The target is a DUF3168 domain-containing protein from a Planctomycetaceae bacterium.

Target sequence: MSLATDIADAVVTELAHYAFSQDFEPKMLVLPDFSTEELETLRVSVVPGGVEIDQATRSSSKYTVTVSIGVQKRITGTPEETVATMGALVDEIADFLKSTDLSQFPAAQWHSLTNEPIYVPEHLSQKRTFTSVLSLKYLLFD

Starting binder: DEEKIRKLLEQIIVLWRILMEIMEELREVAEEDGEDDEEEIEERLEILEELMSMFFRQAERFFRRMERFWRERDDRDDDDDDDRRDRQ

Here is the predicted structure of the unmutated complex.
Amino acid sequence: MSLATDIADAVVTELAHYAFSQDFEPKMLVLPDFSTEELETLRVSVVPGGVEIDQATRSSSKYTVTVSIGVQKRITGTPEETVATMGALVDEIADFLKSTDLSQFPAAQWHSLTNEPIYVPEHLSQKRTFTSVLSLKYLLFD
Amino acid sequence: DEEKIRKLLEQIIVLWRILMEIMEELREVAEEDGEDDEEEIEERLEILEELMSMFFRQAERFFRRMERFWRERDDRDDDDDDDRRDRQ
Repeated sequence: MSLATDIADAVVTELAHYAFSQDFEPKMLVLPDFSTEELETLRVSVVPGGVEIDQATRSSSKYTVTVSIGVQKRITGTPEETVATMGALVDEIADFLKSTDLSQFPAAQWHSLTNEPIYVPEHLSQKRTFTSVLSLKYLLFD
Repeated sequence: DEEKIRKLLEQIIVLWRILMEIMEELREVAEEDGEDDEEEIEERLEILEELMSMFFRQAERFFRRMERFWRERDDRDDDDDDDRRDRQ
């Protein structure tokens, strides 16, 4: 079983148990690819990323595990209003995750988080879709 | 529950063991005559700092869960109220 998959699943669990300003059902996905109809509902996808292994001591390793979170929704407002409103939700998710332990995987601790892209302009202009990506790194030693 | 507490303890033990190892490695580097060792020391100190942060975080989680576990198991709120809560 993959370390990245286990940590992504733990992230899904934490997201599912917190009340954000907008409702969504977080799901772990390997390949998030949504139709226009599916994106009329807010979609939060947790995607297992990579595992980097470095030596910590002569007998132990440091694991850095990346998990990506895609936040997507089709919208009808202006791009400016959309970026502001959905960006606030993305910030809520980021703030929550950086302060939350993974109850299902206590060995891993949050290390860093990057929000890039904050939104994909092509998705807004061509698909009327907000898309933002959070990249999380978790550390564990073993 | 007991399983979560046990897993936290296991992780604390793992981190403690690795902390002891990095401390031993630091002592070995400090005792060597080679004096380009400042980078080696700084690299290990960075790892030590990360390990210490994780260790104390896990210890805090462990003690919080233990305190709650003992309070709930030892608590007589189901049997009788301590009716002494105004004592304070």

All structures and binding effects described here are computed predictions, not laboratory measurements.

## Variant 1: positions 54 and 57

Changing M to F at position 54 and R to N at position 57, both in the binder's second helix, leaves predicted affinity about the same. The phenyl ring keeps methionine's packing against target strand residues Q109, L139 and F141 and also reaches L140, while binder N57 adds a hydrogen bond to target Q109. These extra contacts bring no clear benefit, so the starting design remains the running best.

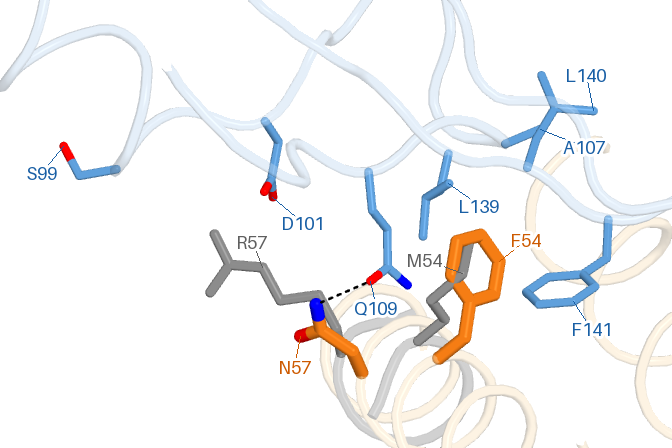
M to F at position 54 and R to N at position 57, with old side chains gray, new ones orange, and target residues including Q109, L139, L140 and F141 blue. Throughout, dashed lines are the polar contacts of just the one model drawn; the text follows the consensus of the predictions, so the two can differ.

## Variant 2: positions 54 and 57

M to H at position 54 with R to G at position 57 is predicted to be harmless, though no improvement, and is not kept. Histidine covers the same patch as methionine and adds hydrogen bonds to target Q109 and the A107 backbone. Glycine gives up nearly all contact with Q109, so gains and losses may cancel.

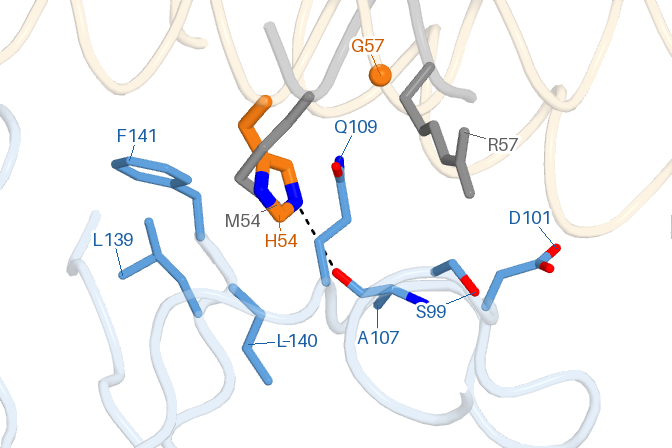
M to H at position 54 and R to G at position 57, beside target A107, Q109 and F141.

## Variant 3: positions 54 and 58

With M to F at position 54 and Q to M at position 58, predicted affinity rises. Binder F54 again reaches target L140. One helical turn along, M58 trades glutamine's hydrogen bond to the target P106 backbone for packing against A107 and Q109. Together they plausibly make a broader nonpolar surface, though neither is tested alone. Both are carried forward.

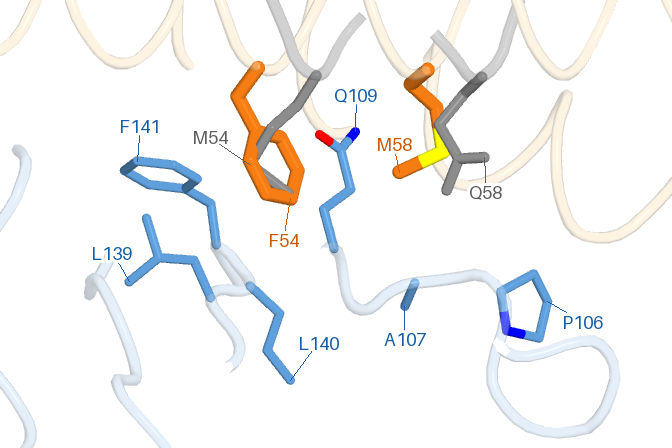
M to F at position 54 and Q to M at position 58, against target A107, Q109, L140 and F141.

## Variant 4: positions 25 and 28

In the first helix, E to R at position 25 and E to H at position 28 make a far poorer predicted binder. In the running best, both glutamates form salt bridges with R58 in a target loop, and binder E25 also hydrogen-bonds to its backbone. The variant cannot be placed reliably, plausibly because a positive charge now faces a target arginine that has lost both acidic partners.

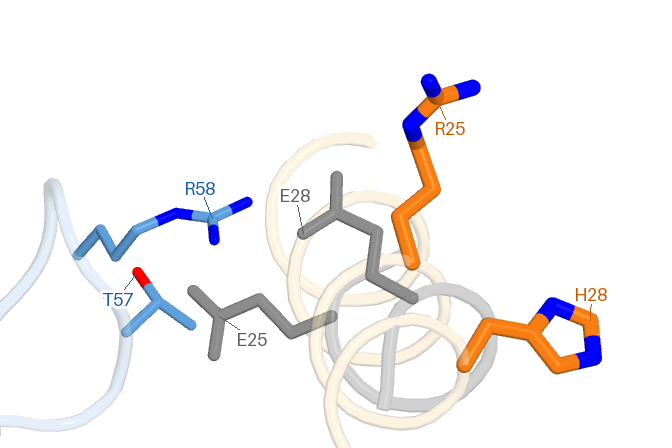
E to R at position 25 and E to H at position 28, laid onto the earlier pose near target T57 and R58.

## Variant 5: positions 61 and 65

Predicted affinity holds level with R to K at position 61 and R to H at position 65, in the second helix. Lysine preserves the salt bridge to target D101 but lacks arginine's hydrogen bonds to the target backbone at P106 and A108, suggesting that charge matters most here. Binder R65 only grazes target S103, so histidine has little to lose. The running best stands.

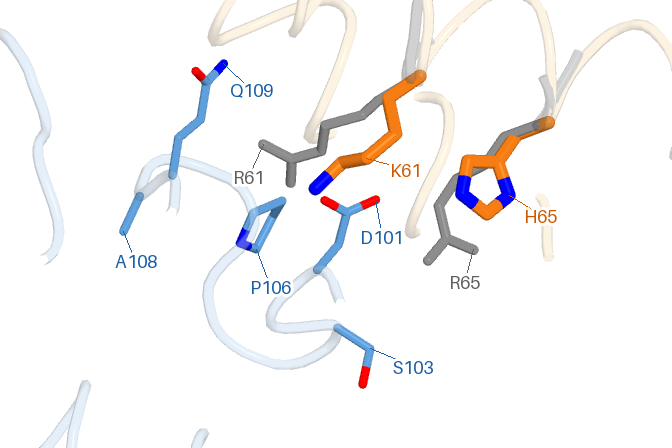
R to K at position 61 and R to H at position 65, with target D101, S103 and P106.

## Variant 6: positions 4 and 86

K to L at position 4 and D to R at position 86 are together expected to help. Near the start of the first helix, a lysine that just brushes target S103 becomes a leucine resting on target P106, whose ring suits a nonpolar neighbor. Position 86, in the third helix, makes no lasting target contact either way. Leucine is the likelier cause, though an effect of overall charge cannot be excluded. Both substitutions are kept.

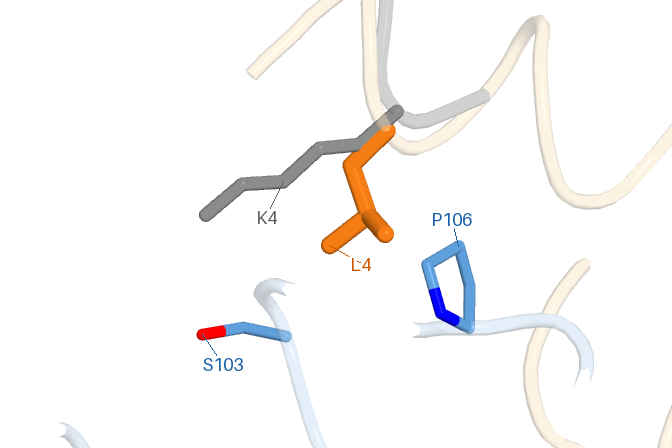
K to L at position 4, beside target S103 and P106.

## Variant 7: positions 37 and 57

D to A at position 37 and R to N at position 57, both in the second helix, leave predicted affinity essentially unchanged. Position 37 lies outside the interface. Asparagine keeps arginine's packing and hydrogen bonding with target Q109 but loses a bond to the target W110 backbone, which appears dispensable. Neither substitution is carried forward.

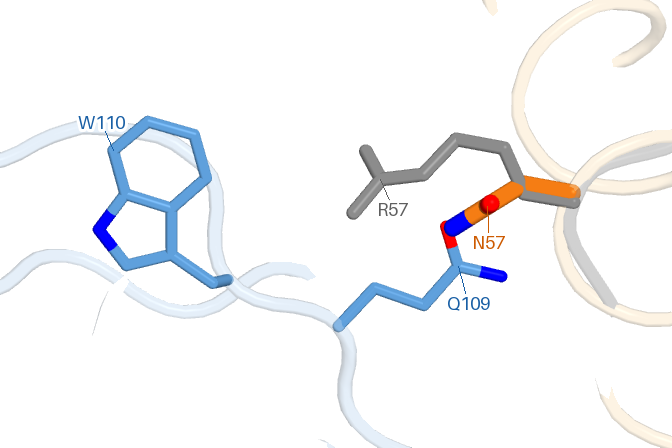
R to N at position 57, with target Q109 and W110.

## Variant 8: positions 7, 12, 14 and 88

This variant combines K to R at position 7, I to V at position 12, V to K at position 14 and Q to R at position 88, and its predicted affinity is higher. In the first helix, K14 forms a salt bridge with target D142 where valine has no steady partner, and R7 lies against target P106 as lysine does. Position 12 and the terminal position 88 stay out of contact. Binder M58 and R61 also gain hydrogen bonds to target Q109. The new charge pair is an attractive explanation, but it is not isolated. All four substitutions enter the running best.

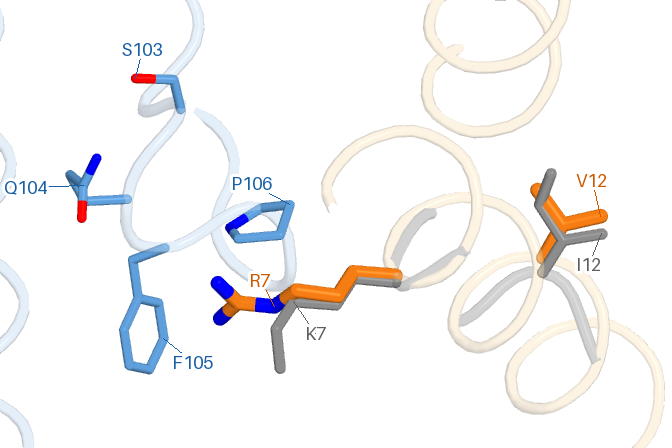
K to R at position 7 and I to V at position 12, with target S103, Q104, F105 and P106.

## Variant 9: positions 15 and 28

Predicted affinity falls with L to A at position 15 and E to N at position 28. Each removes a first-helix contact: alanine is too short to reach target F141 as leucine does, and neutral asparagine loses the salt bridge to target R58. Either loss could account for the drop, and the pair is set aside.

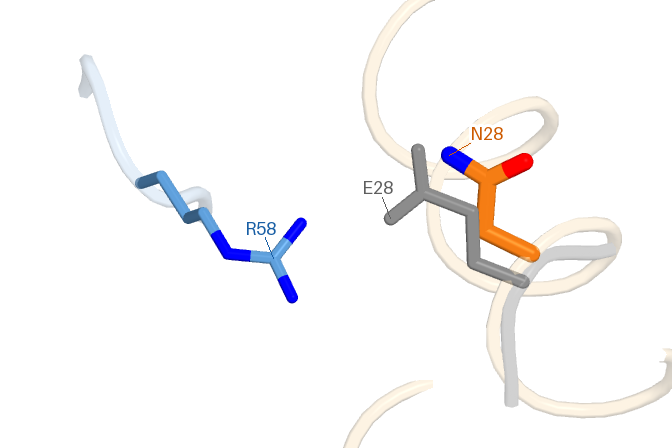
E to N at position 28, near target R58.

## Variant 10: positions 25, 47, 54 and 64

E to R at position 25, I to V at position 47, F to Y at position 54 and R to L at position 64 are together expected to hurt badly. Binder R25 loses glutamate's hold on target T57 and R58, and the neighboring salt bridge from binder E28 goes too. Leucine at 64 gives up a salt bridge to target D101. Valine still touches target A56 and tyrosine keeps most of the aromatic packing, so the lost charge pairs are the stronger suspects.

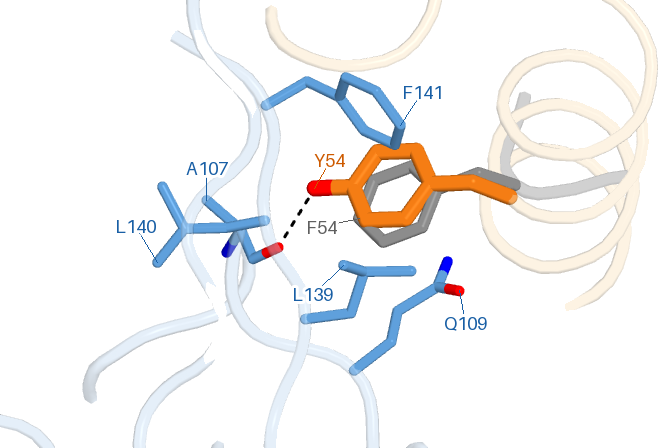
F to Y at position 54, among target A107, Q109, L139, L140 and F141.

## Variant 11: positions 8, 15, 54 and 57

With L to R at position 8, L to T at position 15, F to H at position 54 and R to G at position 57, predicted affinity is much lower. In the first helix, R8 exchanges leucine's packing on target P106 for a salt bridge to D101, and binder L4 also leaves that loop. Threonine loses target F141, histidine loses L140, and glycine scarcely reaches Q109. New polar contacts apparently cannot replace so much packing.

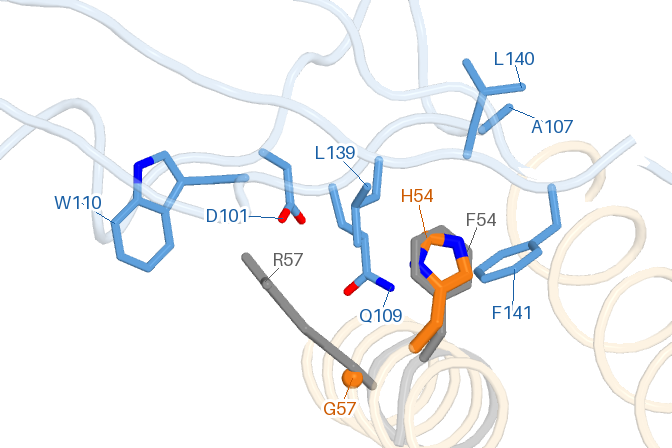
F to H at position 54 and R to G at position 57, near target Q109, W110, L140 and F141.

## Variant 12: positions 8 and 61

L to R at position 8 with R to A at position 61 is predicted to be very harmful. In the running best, L8 rests on target P106, while R61 pairs with target D101 and hydrogen-bonds to Q109 and the nearby backbone. No dependable pose emerges for the variant, possibly because both helices lose their grip on the same target loop.

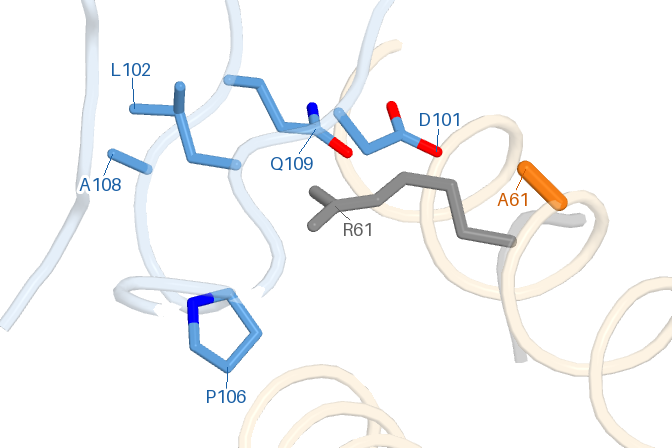
R to A at position 61, superimposed on the earlier pose with target D101, P106, A108 and Q109.

## Variant 13: positions 8 and 11

Pairing L to R at position 8 with Q to E at position 11 gives a much poorer predicted binder. The new side chains still touch target P106 and A107, respectively, but the binder shifts, and its L4 and R7 lose contact with that loop. Charged groups may be hard to accommodate against this nonpolar stretch.

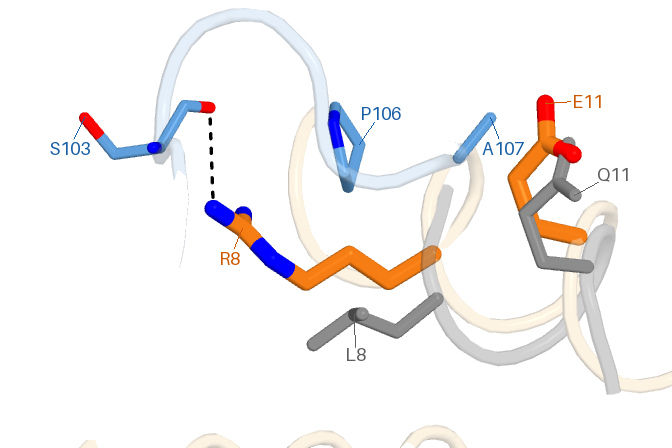
L to R at position 8 and Q to E at position 11, beside target S103, P106 and A107.

## Variant 14: positions 4, 15, 25 and 51

After L to K at position 4, L to A at position 15, E to P at position 25 and L to T at position 51, predicted affinity falls sharply. The pose is too uncertain to interpret, but the substitutions remove one leucine from target P106, two from F141, and an acidic partner of R58. Proline may also distort the first helix.

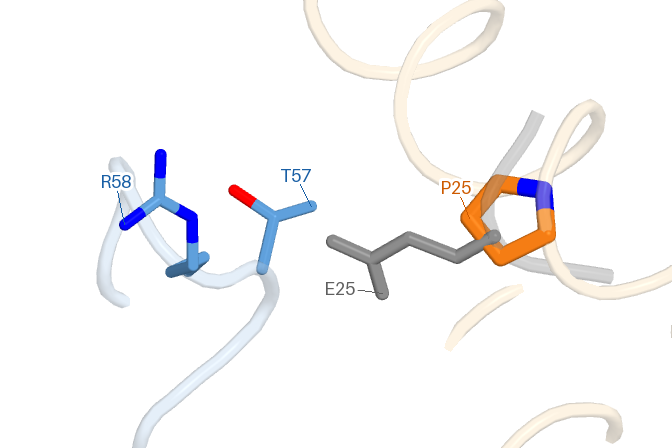
E to P at position 25, with target T57 and R58.

## Variant 15: positions 4, 7, 50 and 61

L to V at position 4, R to H at position 7, E to R at position 50 and R to Y at position 61 give far lower predicted affinity. Without a trustworthy pose, only the old contacts offer clues. The first two substitutions shorten side chains that cover target P106. In the second helix, R50 reverses the charge facing target K62, and Y61 cannot form a salt bridge with target D101.

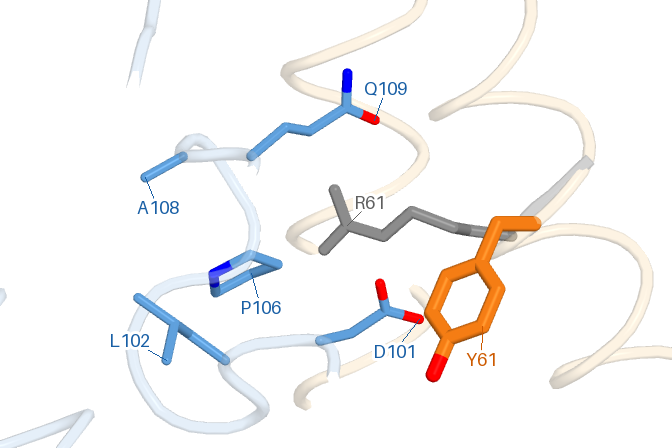
R to Y at position 61, laid onto the earlier pose beside target D101, P106, A108 and Q109.

## Variant 16: positions 8 and 51

L to R at position 8 and L to I at position 51 are expected to hurt greatly. Isoleucine retains leucine's contact with target F141. Binder R8 leaves target P106 for D101, while binder R61 loses its hydrogen bonds to the target backbone, perhaps because the two arginines compete for one site. Every variant carrying R8 fares far worse, which implicates it, although it never appears alone.

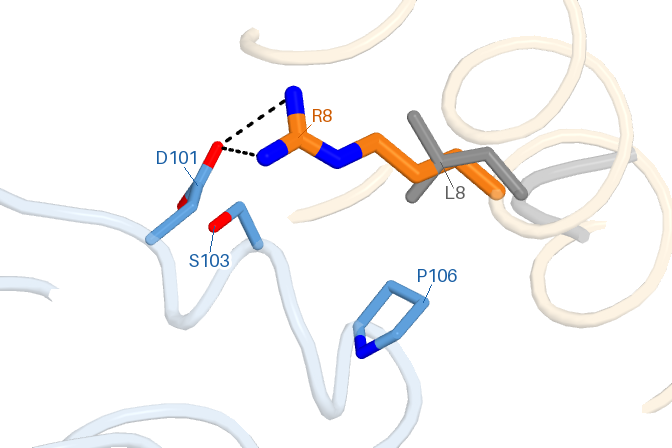
L to R at position 8, with target D101, S103 and P106.

## What the predictions favor

The best design overall is variant 8, a far better predicted binder than the start, with a confidently modelled interface. It differs from the start by L4, R7, V12, K14, F54, M58, R86 and R88.

Final binder: DEELIRRLLEQVIKLWRILMEIMEELREVAEEDGEDDEEEIEERLEILEELMSFFFRMAERFFRRMERFWRERDDRDDDDDDDRRRRR

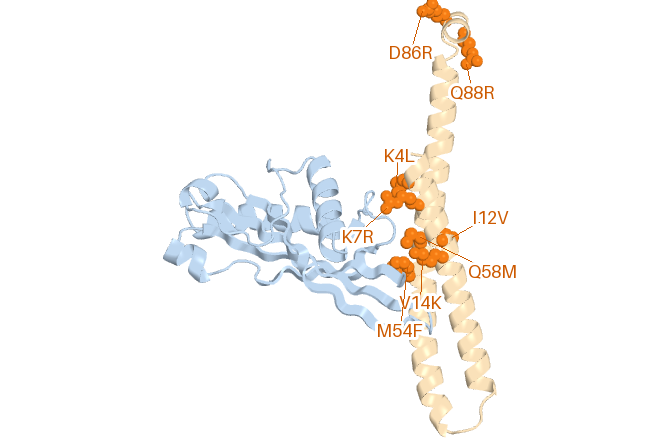
The final complex, with the target pale blue, the binder pale orange, and side chains that differ from the start as orange spheres.

The predictions favor two helices that cover two largely nonpolar patches. Binder L15, L51 and F54 gather around target F141, with M58 extending the packing to target A107 and Q109. Binder L4 and L8 supply aliphatic side chains to target P106, with R7 alongside.

Around these patches, they favor complementary charges: acidic residues at binder positions 25 and 28 for target R58 and at 50 for target K62, and basic residues at 61 and 64 for target D101 and at 14 for target D142. Lysine appears to serve at position 61, and position 57 tolerates smaller side chains.

Because substitutions come in groups, these individual preferences remain inferences. Taken together, they argue against arginine at binder position 8, against small or polar replacements for the interface leucines, and against removing or reversing the charges that face target R58, K62 and D101.